# Designing a nanobody against YlxQ

The target is the putative ribosomal protein YlxQ from Clostridia.

Target sequence: MNNMKNIYSLLGISQKAGKVVSGETKTEWAVRRGKVNLVIIAADSSENTIKKFITLCQNYNVEYRVFGEKDKIGHSIGKNRRAVIAISDPNLTKVIIAKIDSKQFC

Starting nanobody, with both chains numbered sequentially: QVQLVETGGGLVQTGGSLRLSCKASGRTAHVLVIGWFRQAPGKERDFVAKIILVRDETTYADSVKGRFTISRDNASNMVYLLMNNLKPEDTAVYYCAASRYITRNMPSPSQYDYWGQGTQVTVSS

Predicted starting complex, target first:
């Protein structure tokens, strides 16, 4: 759980830096236009949403992770529930991925 | 919330085959990944195979590629590990595991939230 809080904090930092695209429509457009480095899909999103964005990211060679919850993702960036967001910065992407991919989720 | 039960282990001769089953029950709607791990005596749990359920996307450890197949039956919440051309070094307790998240390179046991109790596979010479 502490690792989860660190990841949400990084999302907040990313938002303050102007490096977050949020929402399904805006994220889809950003992926198709090559504007983002990482897509995060909330783990409690519908199966259709998860499948759609995994397929989209694979087709455009964009990194993706399925992680977190819609309400916590939204809260971390100062917004309502968000099923999908994306990060538009390579350095923030590397740090966020390292945290998500670490060995412990408790 | 999620319970996993492995079946199908046993004793088999070198070159033989076994099919392991993993039945998931409880709140399975949030399970996104099912993986198989194995633990030989005195060793840590090693990754064998995984399936990302929403896409039926499979990944295998190099040591089992071409010999093992992971598959699922969504109607019954069953995931299978078909093990062909078994070798003595495949002897281990096999565990099925489940994750609510998709992360890269899920070879680590720590990335899985739920675990079965394991089933013994013994491959004799």
């Amino acid at each position: 759980m502490n690792n989860m809080k660190n990841i949400y904090s990084l999302l907040g930092i990313s938002q303050k830096a102007g490096k977050v695209v949020s929402g399904e429509t805006k994220t889809e457009w950003a992926v198709r236009r090559g504007k983002v480095n990482l897509v995060i899909i909330a783990a409690d999103s519908s199966e259709n949403t998860i499948k759609k964005f995994i397929t989209l990211c694979q087709n455009y060679n964009v990194e993706y992770r399925v992680f977190g919850e819609k309400d916590k993702i939204g809260h971390s960036i100062g917004k309502n529930r968000r099923a999908v967001i994306a990060i538009s910065d390579p350095n923030l992407t590397k740090v966020i991925i390292a945290k998500i991919d670490s060995k412990q989720f408790c | 919330q999620v319970q996993l039960v492995e079946t199908g282990g046993g004793l088999v001769q070198t070159g033989g085959s076994l099919r392991l089953s993993c039945k998931a029950s409880g709140r399975t709607a949030h399970v996104l990944v099912i993986g198989w791990f194995r633990q030989a005596p005195g060793k840590e749990r090693d990754f064998v195979a995984k399936i990302i359920l929403v896409r039926d996307e499979t990944t295998y450890a190099d040591s089992v590629k071409g010999r093992f197949t992971i598959s699922r039956d969504n109607a019954s919440n069953m995931v299978y590990l078909l093990m062909n051309n078994l070798k003595p070094e495949d002897t281990a307790v096999y565990y099925c595991a489940a994750s609510r998240y998709i992360t890269r390179n899920m070879p680590s046991p720590s990335q899985y939230d739920y675990w079965g109790q394991g089933t013994q596979v013994t491959v004799s010479s």

All structures and binding effects described here are computed, not measured.

## V54W + S108Q

The binder's V54, in CDR2, rests against target E47, while S108, in CDR3, makes no lasting contact. What happens when both grow?

Prediction: The variant is predicted to bind worse, and its placement is uncertain. Tryptophan may be too bulky beside this target helix.

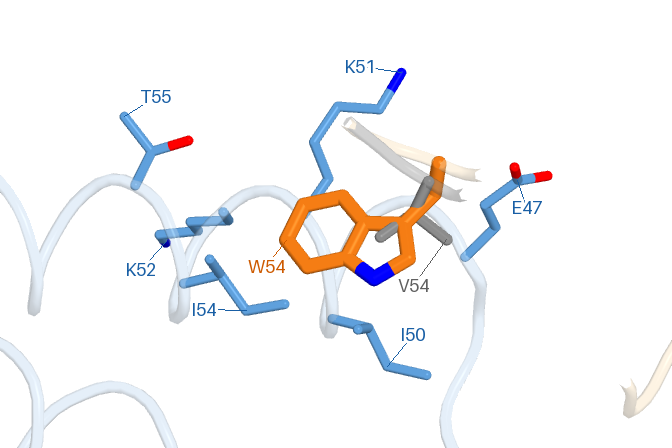
V54W near target E47, K51 and I54, with old side chains gray, new ones orange and target residues blue. Each close-up shows one of several predicted models, with close polar atoms joined by dashes; some don't hold up in repeat predictions, and the text doesn't count them.

## V54S + R55G

Next to V54, the binder's R55 lies against target I54 and hydrogen bonds to T55 and Q58. What if both shrink?

Prediction: This is expected to reduce affinity. No reliable pose emerges, perhaps because serine and glycine offer the helix little to pack against.

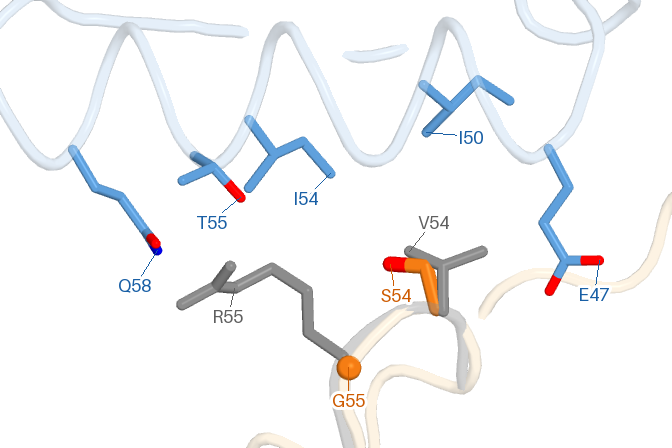
V54S + R55G near target E47, I54, T55 and Q58.

## V54N + S110A

The binder's S110 only grazes target K103 and Q104. How does alanine fare there, with asparagine replacing V54 against target E47?

Prediction: The pair comes out far behind in the prediction, with no clear binding position. Position 54 may prefer a nonpolar side chain.

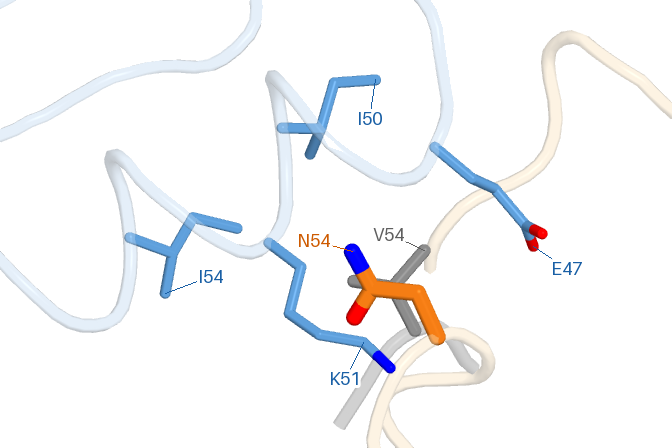
V54N near target E47, I50, K51 and I54.

## Y101N + T103I

In CDR3, Y101 sits against target A43 and F67, and T103 against target D101. What follows from replacing both?

Prediction: The variant is predicted to bind more weakly and cannot be placed reliably. Losing the aromatic ring plausibly costs packing, though isoleucine may contribute.

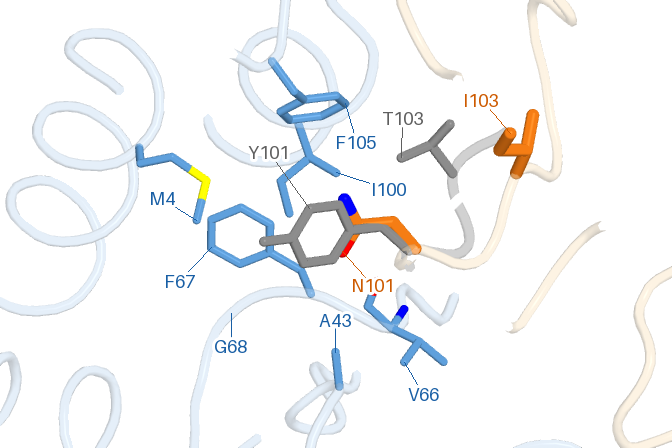
Y101N + T103I near target A43, F67 and I100.

## I102V + R104K

The binder's I102 nestles against target Y64 and V66, sharing a backbone hydrogen bond with V66. Its R104 forms a salt bridge with target E63, close to the like-charged R65. Do conservative replacements matter here?

Prediction: They are predicted to be very damaging, leaving the pose undefined. Valine may underfill the site, or lysine may fail to reproduce arginine's interactions.

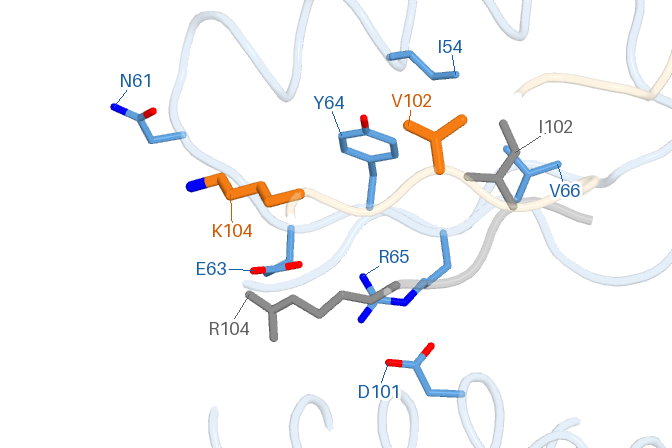
I102V + R104K near target E63, Y64, R65 and V66.

## V54L + I102L

What does leucine do in place of binder V54, against target E47, and I102, against target Y64 and V66?

Prediction: The variant comes out behind in the prediction, with no dependable pose. Both sites stay hydrophobic, so shape may matter: leucine branches farther from the backbone.

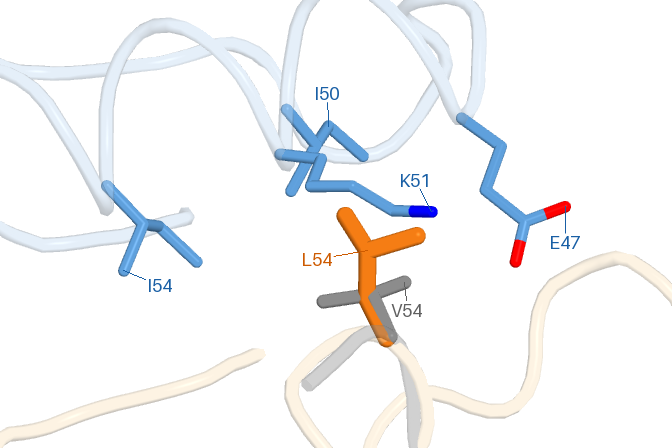
V54L near target E47, I50, K51 and I54.

## T103Y + Q111N

The binder's T103 touches target D101, and its Q111 brushes D101 and K103. What if the first grows and the second shortens?

Prediction: Worse binding is predicted, and the arrangement is uncertain. A tyrosine ring may crowd the end of the target's last helix.

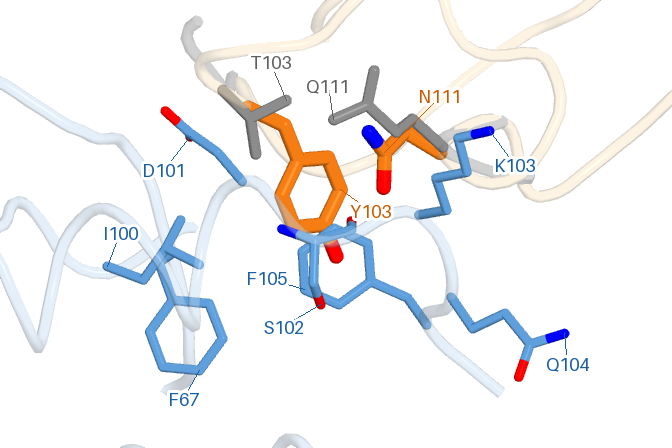
T103Y + Q111N near target I100, D101 and K103.

## I102H + S108L

The binder's I102 lies on the target strand at Y64 and V66, while S108 has no regular partner. How do histidine and leucine compare?

Prediction: The variant is predicted to bind much more weakly and finds no convincing pose. A polar ring probably suits the strand less than isoleucine does.

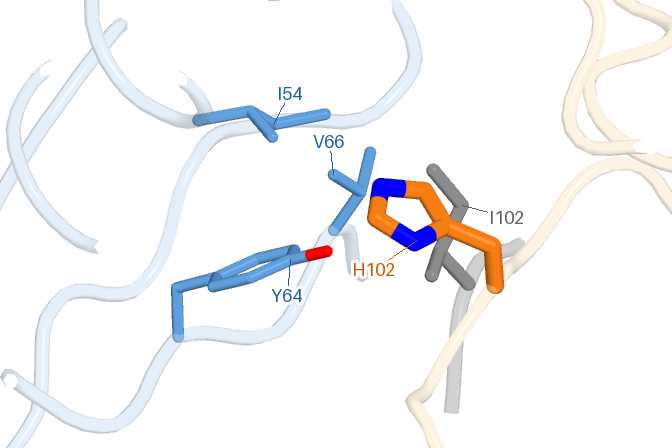
I102H near target I54, Y64 and V66.

## Q111D + Y112D

The binder's Q111 just reaches target D101 and K103, and Y112 makes no sustained contact. What do two negative charges do here?

Prediction: They are expected to enhance affinity, and the variant becomes the working design. Neither aspartate holds a contact, but the pose shifts. Binder E44 gains a salt bridge with target K103. Binder V54 leaves E47 for target I54 and a backbone hydrogen bond to Q58, while R55 loses its packing on I54 and its bond to T55. The benefit seems indirect.

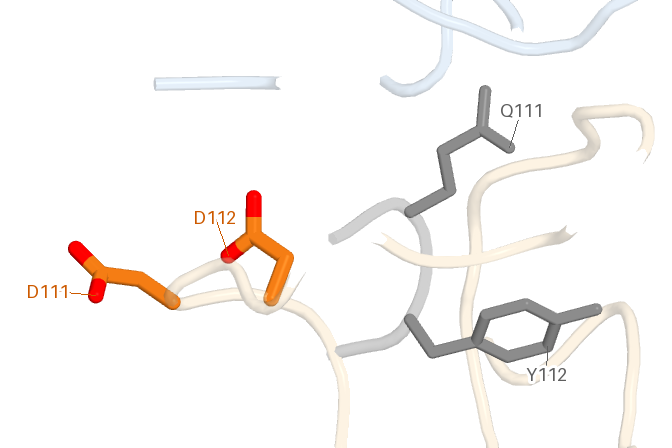
Q111D + Y112D, with no target residue close enough to draw.

## Y101V + R104K

The binder's Y101 still covers target A43 and F67. Its R104 pairs with target E63 near R65, and meets D101 through packing and a backbone hydrogen bond. How do valine and lysine fare?

Prediction: The variant is predicted to bind far worse than the working design, with no trustworthy pose. The lost ring, the lysine or both could be responsible.

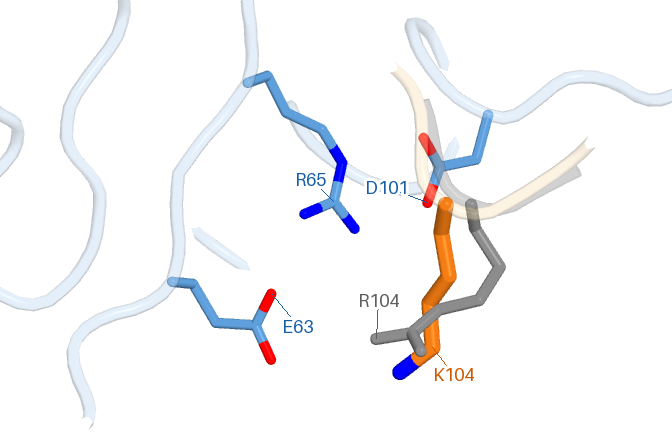
R104K near target E63, R65 and D101.

## R55Q + T103A

The binder's R55 now rests on target T55 and hydrogen bonds to N59, while T103 touches target I100 and F105. What if both get smaller?

Prediction: This is expected to reduce affinity sharply, and the pose is unresolved. Alanine may leave a gap beside I100, and glutamine offers little nonpolar surface.

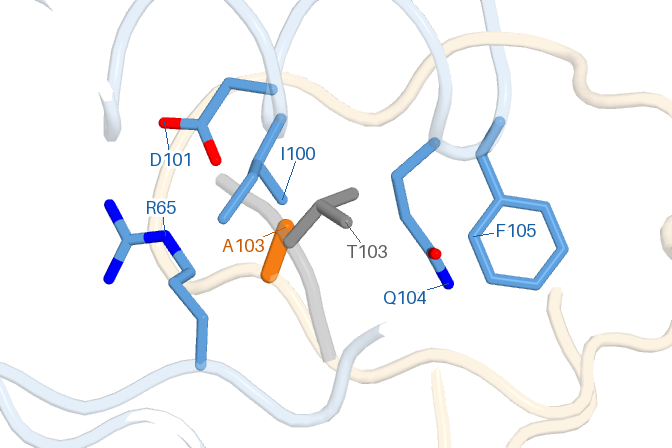
T103A near target I100, D101 and F105.

## R55L + R104A

The binder's R55 contacts target T55 and N59, and R104 contacts target E63 and D101, near R65. What happens without either arginine?

Prediction: The variant is predicted to bind more tightly and becomes the working design. Binder L55 packs against target I54, and A104 keeps the backbone bond to D101. The pose moves: binder V54 trades target I54 and Q58 for E47 and K51, Y101 reaches target M4, and the E44 salt bridge disappears. Leucine plausibly suits the hydrophobic I54, and removing repulsion from R65 may offset losing the E63 salt bridge.

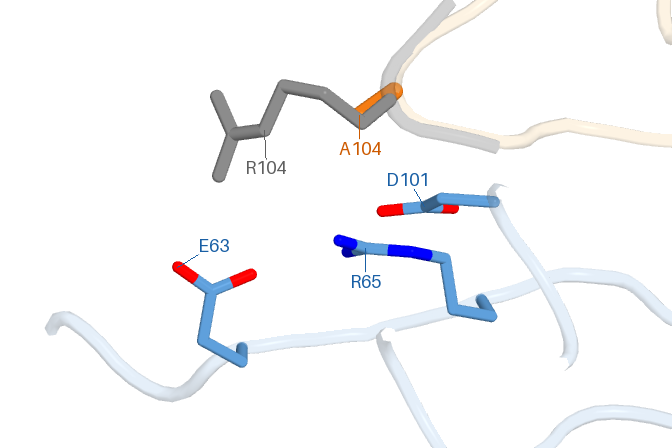
R104A near target E63, R65 and D101.

## S108R + D112Y

The binder's S108 has no stable contact, and D112 skims target M4. What comes of adding arginine and restoring tyrosine?

Prediction: The pair comes out ahead in the prediction and is carried forward. Binder R108 hydrogen bonds to the backbone of target D101, while Y112 stays unengaged. As the pose shifts, binder N105 loses its own bond to that backbone and Y101 leaves M4. Arginine's long reach and hydrogen bond donors may explain the gain.

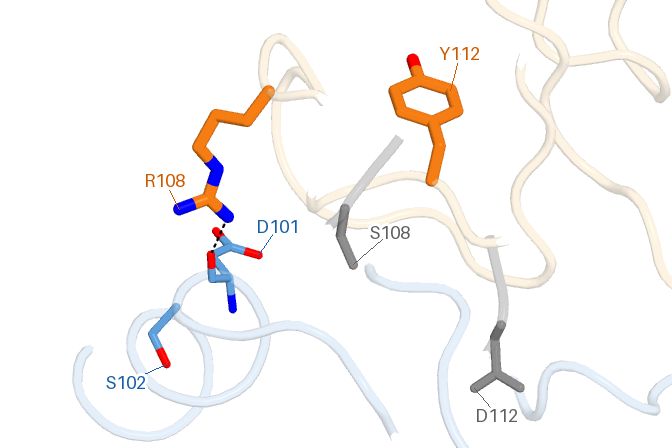
S108R + D112Y, with target D101 and S102.

## T28I + D56G

Neither binder T28, in CDR1, nor D56, in CDR2, consistently touches the target. Does replacing them matter?

Prediction: The replacements are predicted to be tolerated, with binding about the same. Neither new residue engages the target, and the working design stays unchanged.

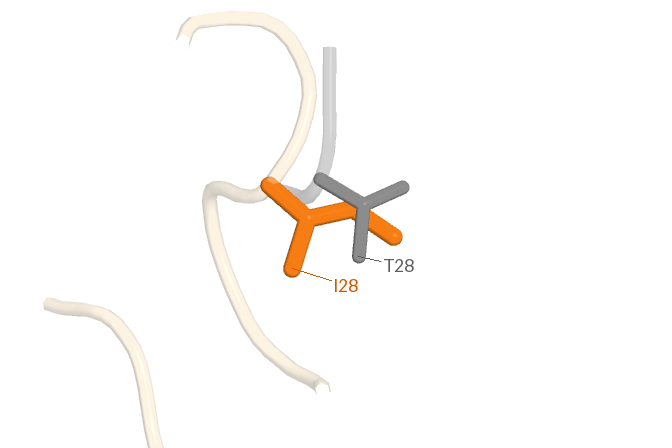
T28I, with no target residue close enough to draw.

## T103V + P107Y

The binder's T103 now only grazes target R65, I100 and D101, and P107 has no lasting partner. What do valine and tyrosine bring?

Prediction: They are predicted to be advantageous, and both join the working design. Binder V103 packs against target I100 and K103, while Y107 makes no regular contact. Binder L55, Y101 and I102 gain packing on target K51, V66 and Y64, respectively. Valine keeps threonine's shape but replaces its hydroxyl with a methyl, which probably suits I100, though Y107 could help indirectly.

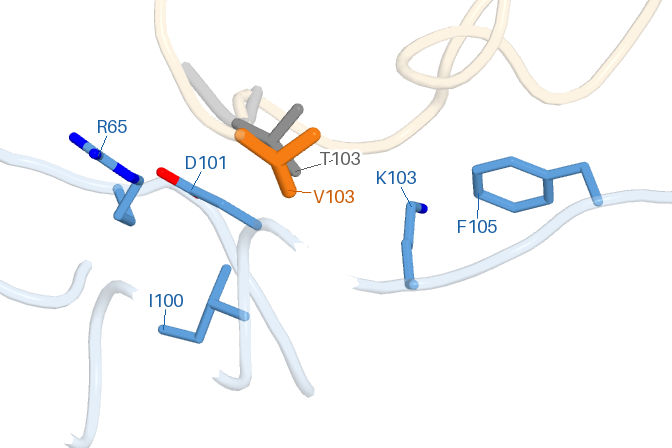
T103V near target I100, D101 and K103.

## E57D + D111G

The binder's E57 hydrogen bonds to target Q58, whereas D111 holds no contact. What if both are shortened?

Prediction: Much weaker binding is predicted. Binder D57 scarcely reaches Q58, G111 remains unengaged, and R108 loses its bond to target D101. Aspartate appears too short, and glycine may loosen CDR3.

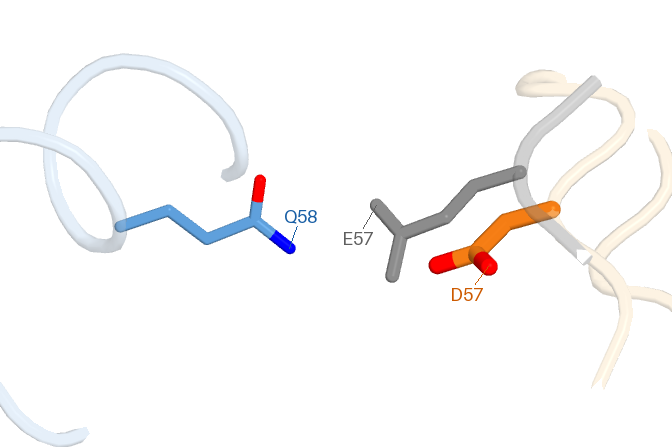
E57D beside target Q58.

## Y112L + D113K

The binder's Y112 has no steady partner, but D113 forms a salt bridge with target K103. What follows from leucine and a reversed charge?

Prediction: The variant is predicted to bind worse. Binder L112 stays unengaged, K113 meets target C106, and S110 picks up target K103. Binder Y101, I102 and V103 lose packing on target V66, Y64 and K103, respectively. Replacing an attractive charge pair with like charges is the likely cost.

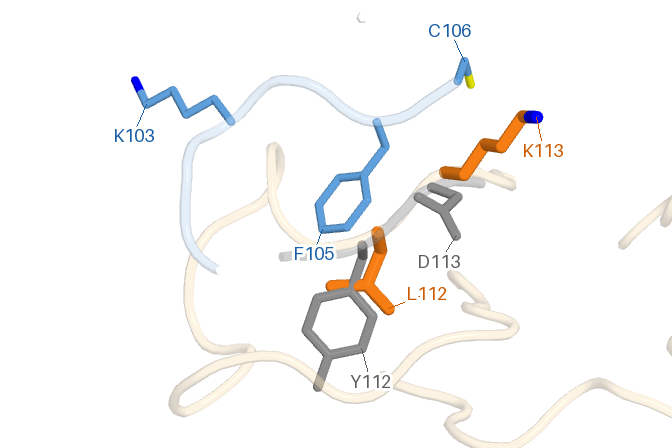
Y112L + D113K, with target K103, F105 and C106.

## R55L + T103V + R104A + P107Y + S108R + Q111D

The best design overall carries these six replacements. It is predicted to bind far better than the starting nanobody, with a confidently modelled interface.

Final sequence: QVQLVETGGGLVQTGGSLRLSCKASGRTAHVLVIGWFRQAPGKERDFVAKIILVLDETTYADSVKGRFTISRDNASNMVYLLMNNLKPEDTAVYYCAASRYIVANMYRPSDYDYWGQGTQVTVSS

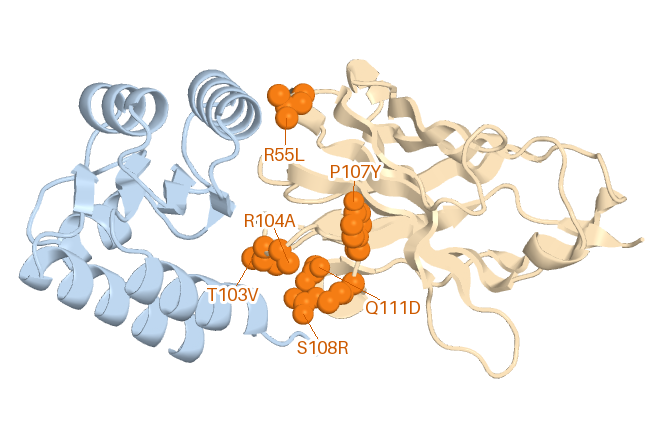
The final complex, with the target pale blue, the binder pale orange and side chains that differ from the start as orange spheres.

## What YlxQ wants from a binder

Replacements came in pairs, so individual preferences are inferences. At the target strand, the predictions favor isoleucine at binder position 102, packing on Y64 and V66 and bonding to the V66 backbone. Binder Y101 covers target A43 and V66, and L32 also rests on V66.

Along the target helix from E47 to Q58, they favor valine at binder position 54, leucine at 55 and a glutamate at 57 long enough to reach Q58. Near target I100, D101 and K103, they favor a compact valine at binder position 103, alanine at 104, arginine at 108 and aspartate at 113.

The predictions argue against polar or larger residues at binder position 54, replacing Y101 or I102, side chains much smaller or larger than valine at 103, lysine at 104, shortening E57, and a positive charge facing target K103.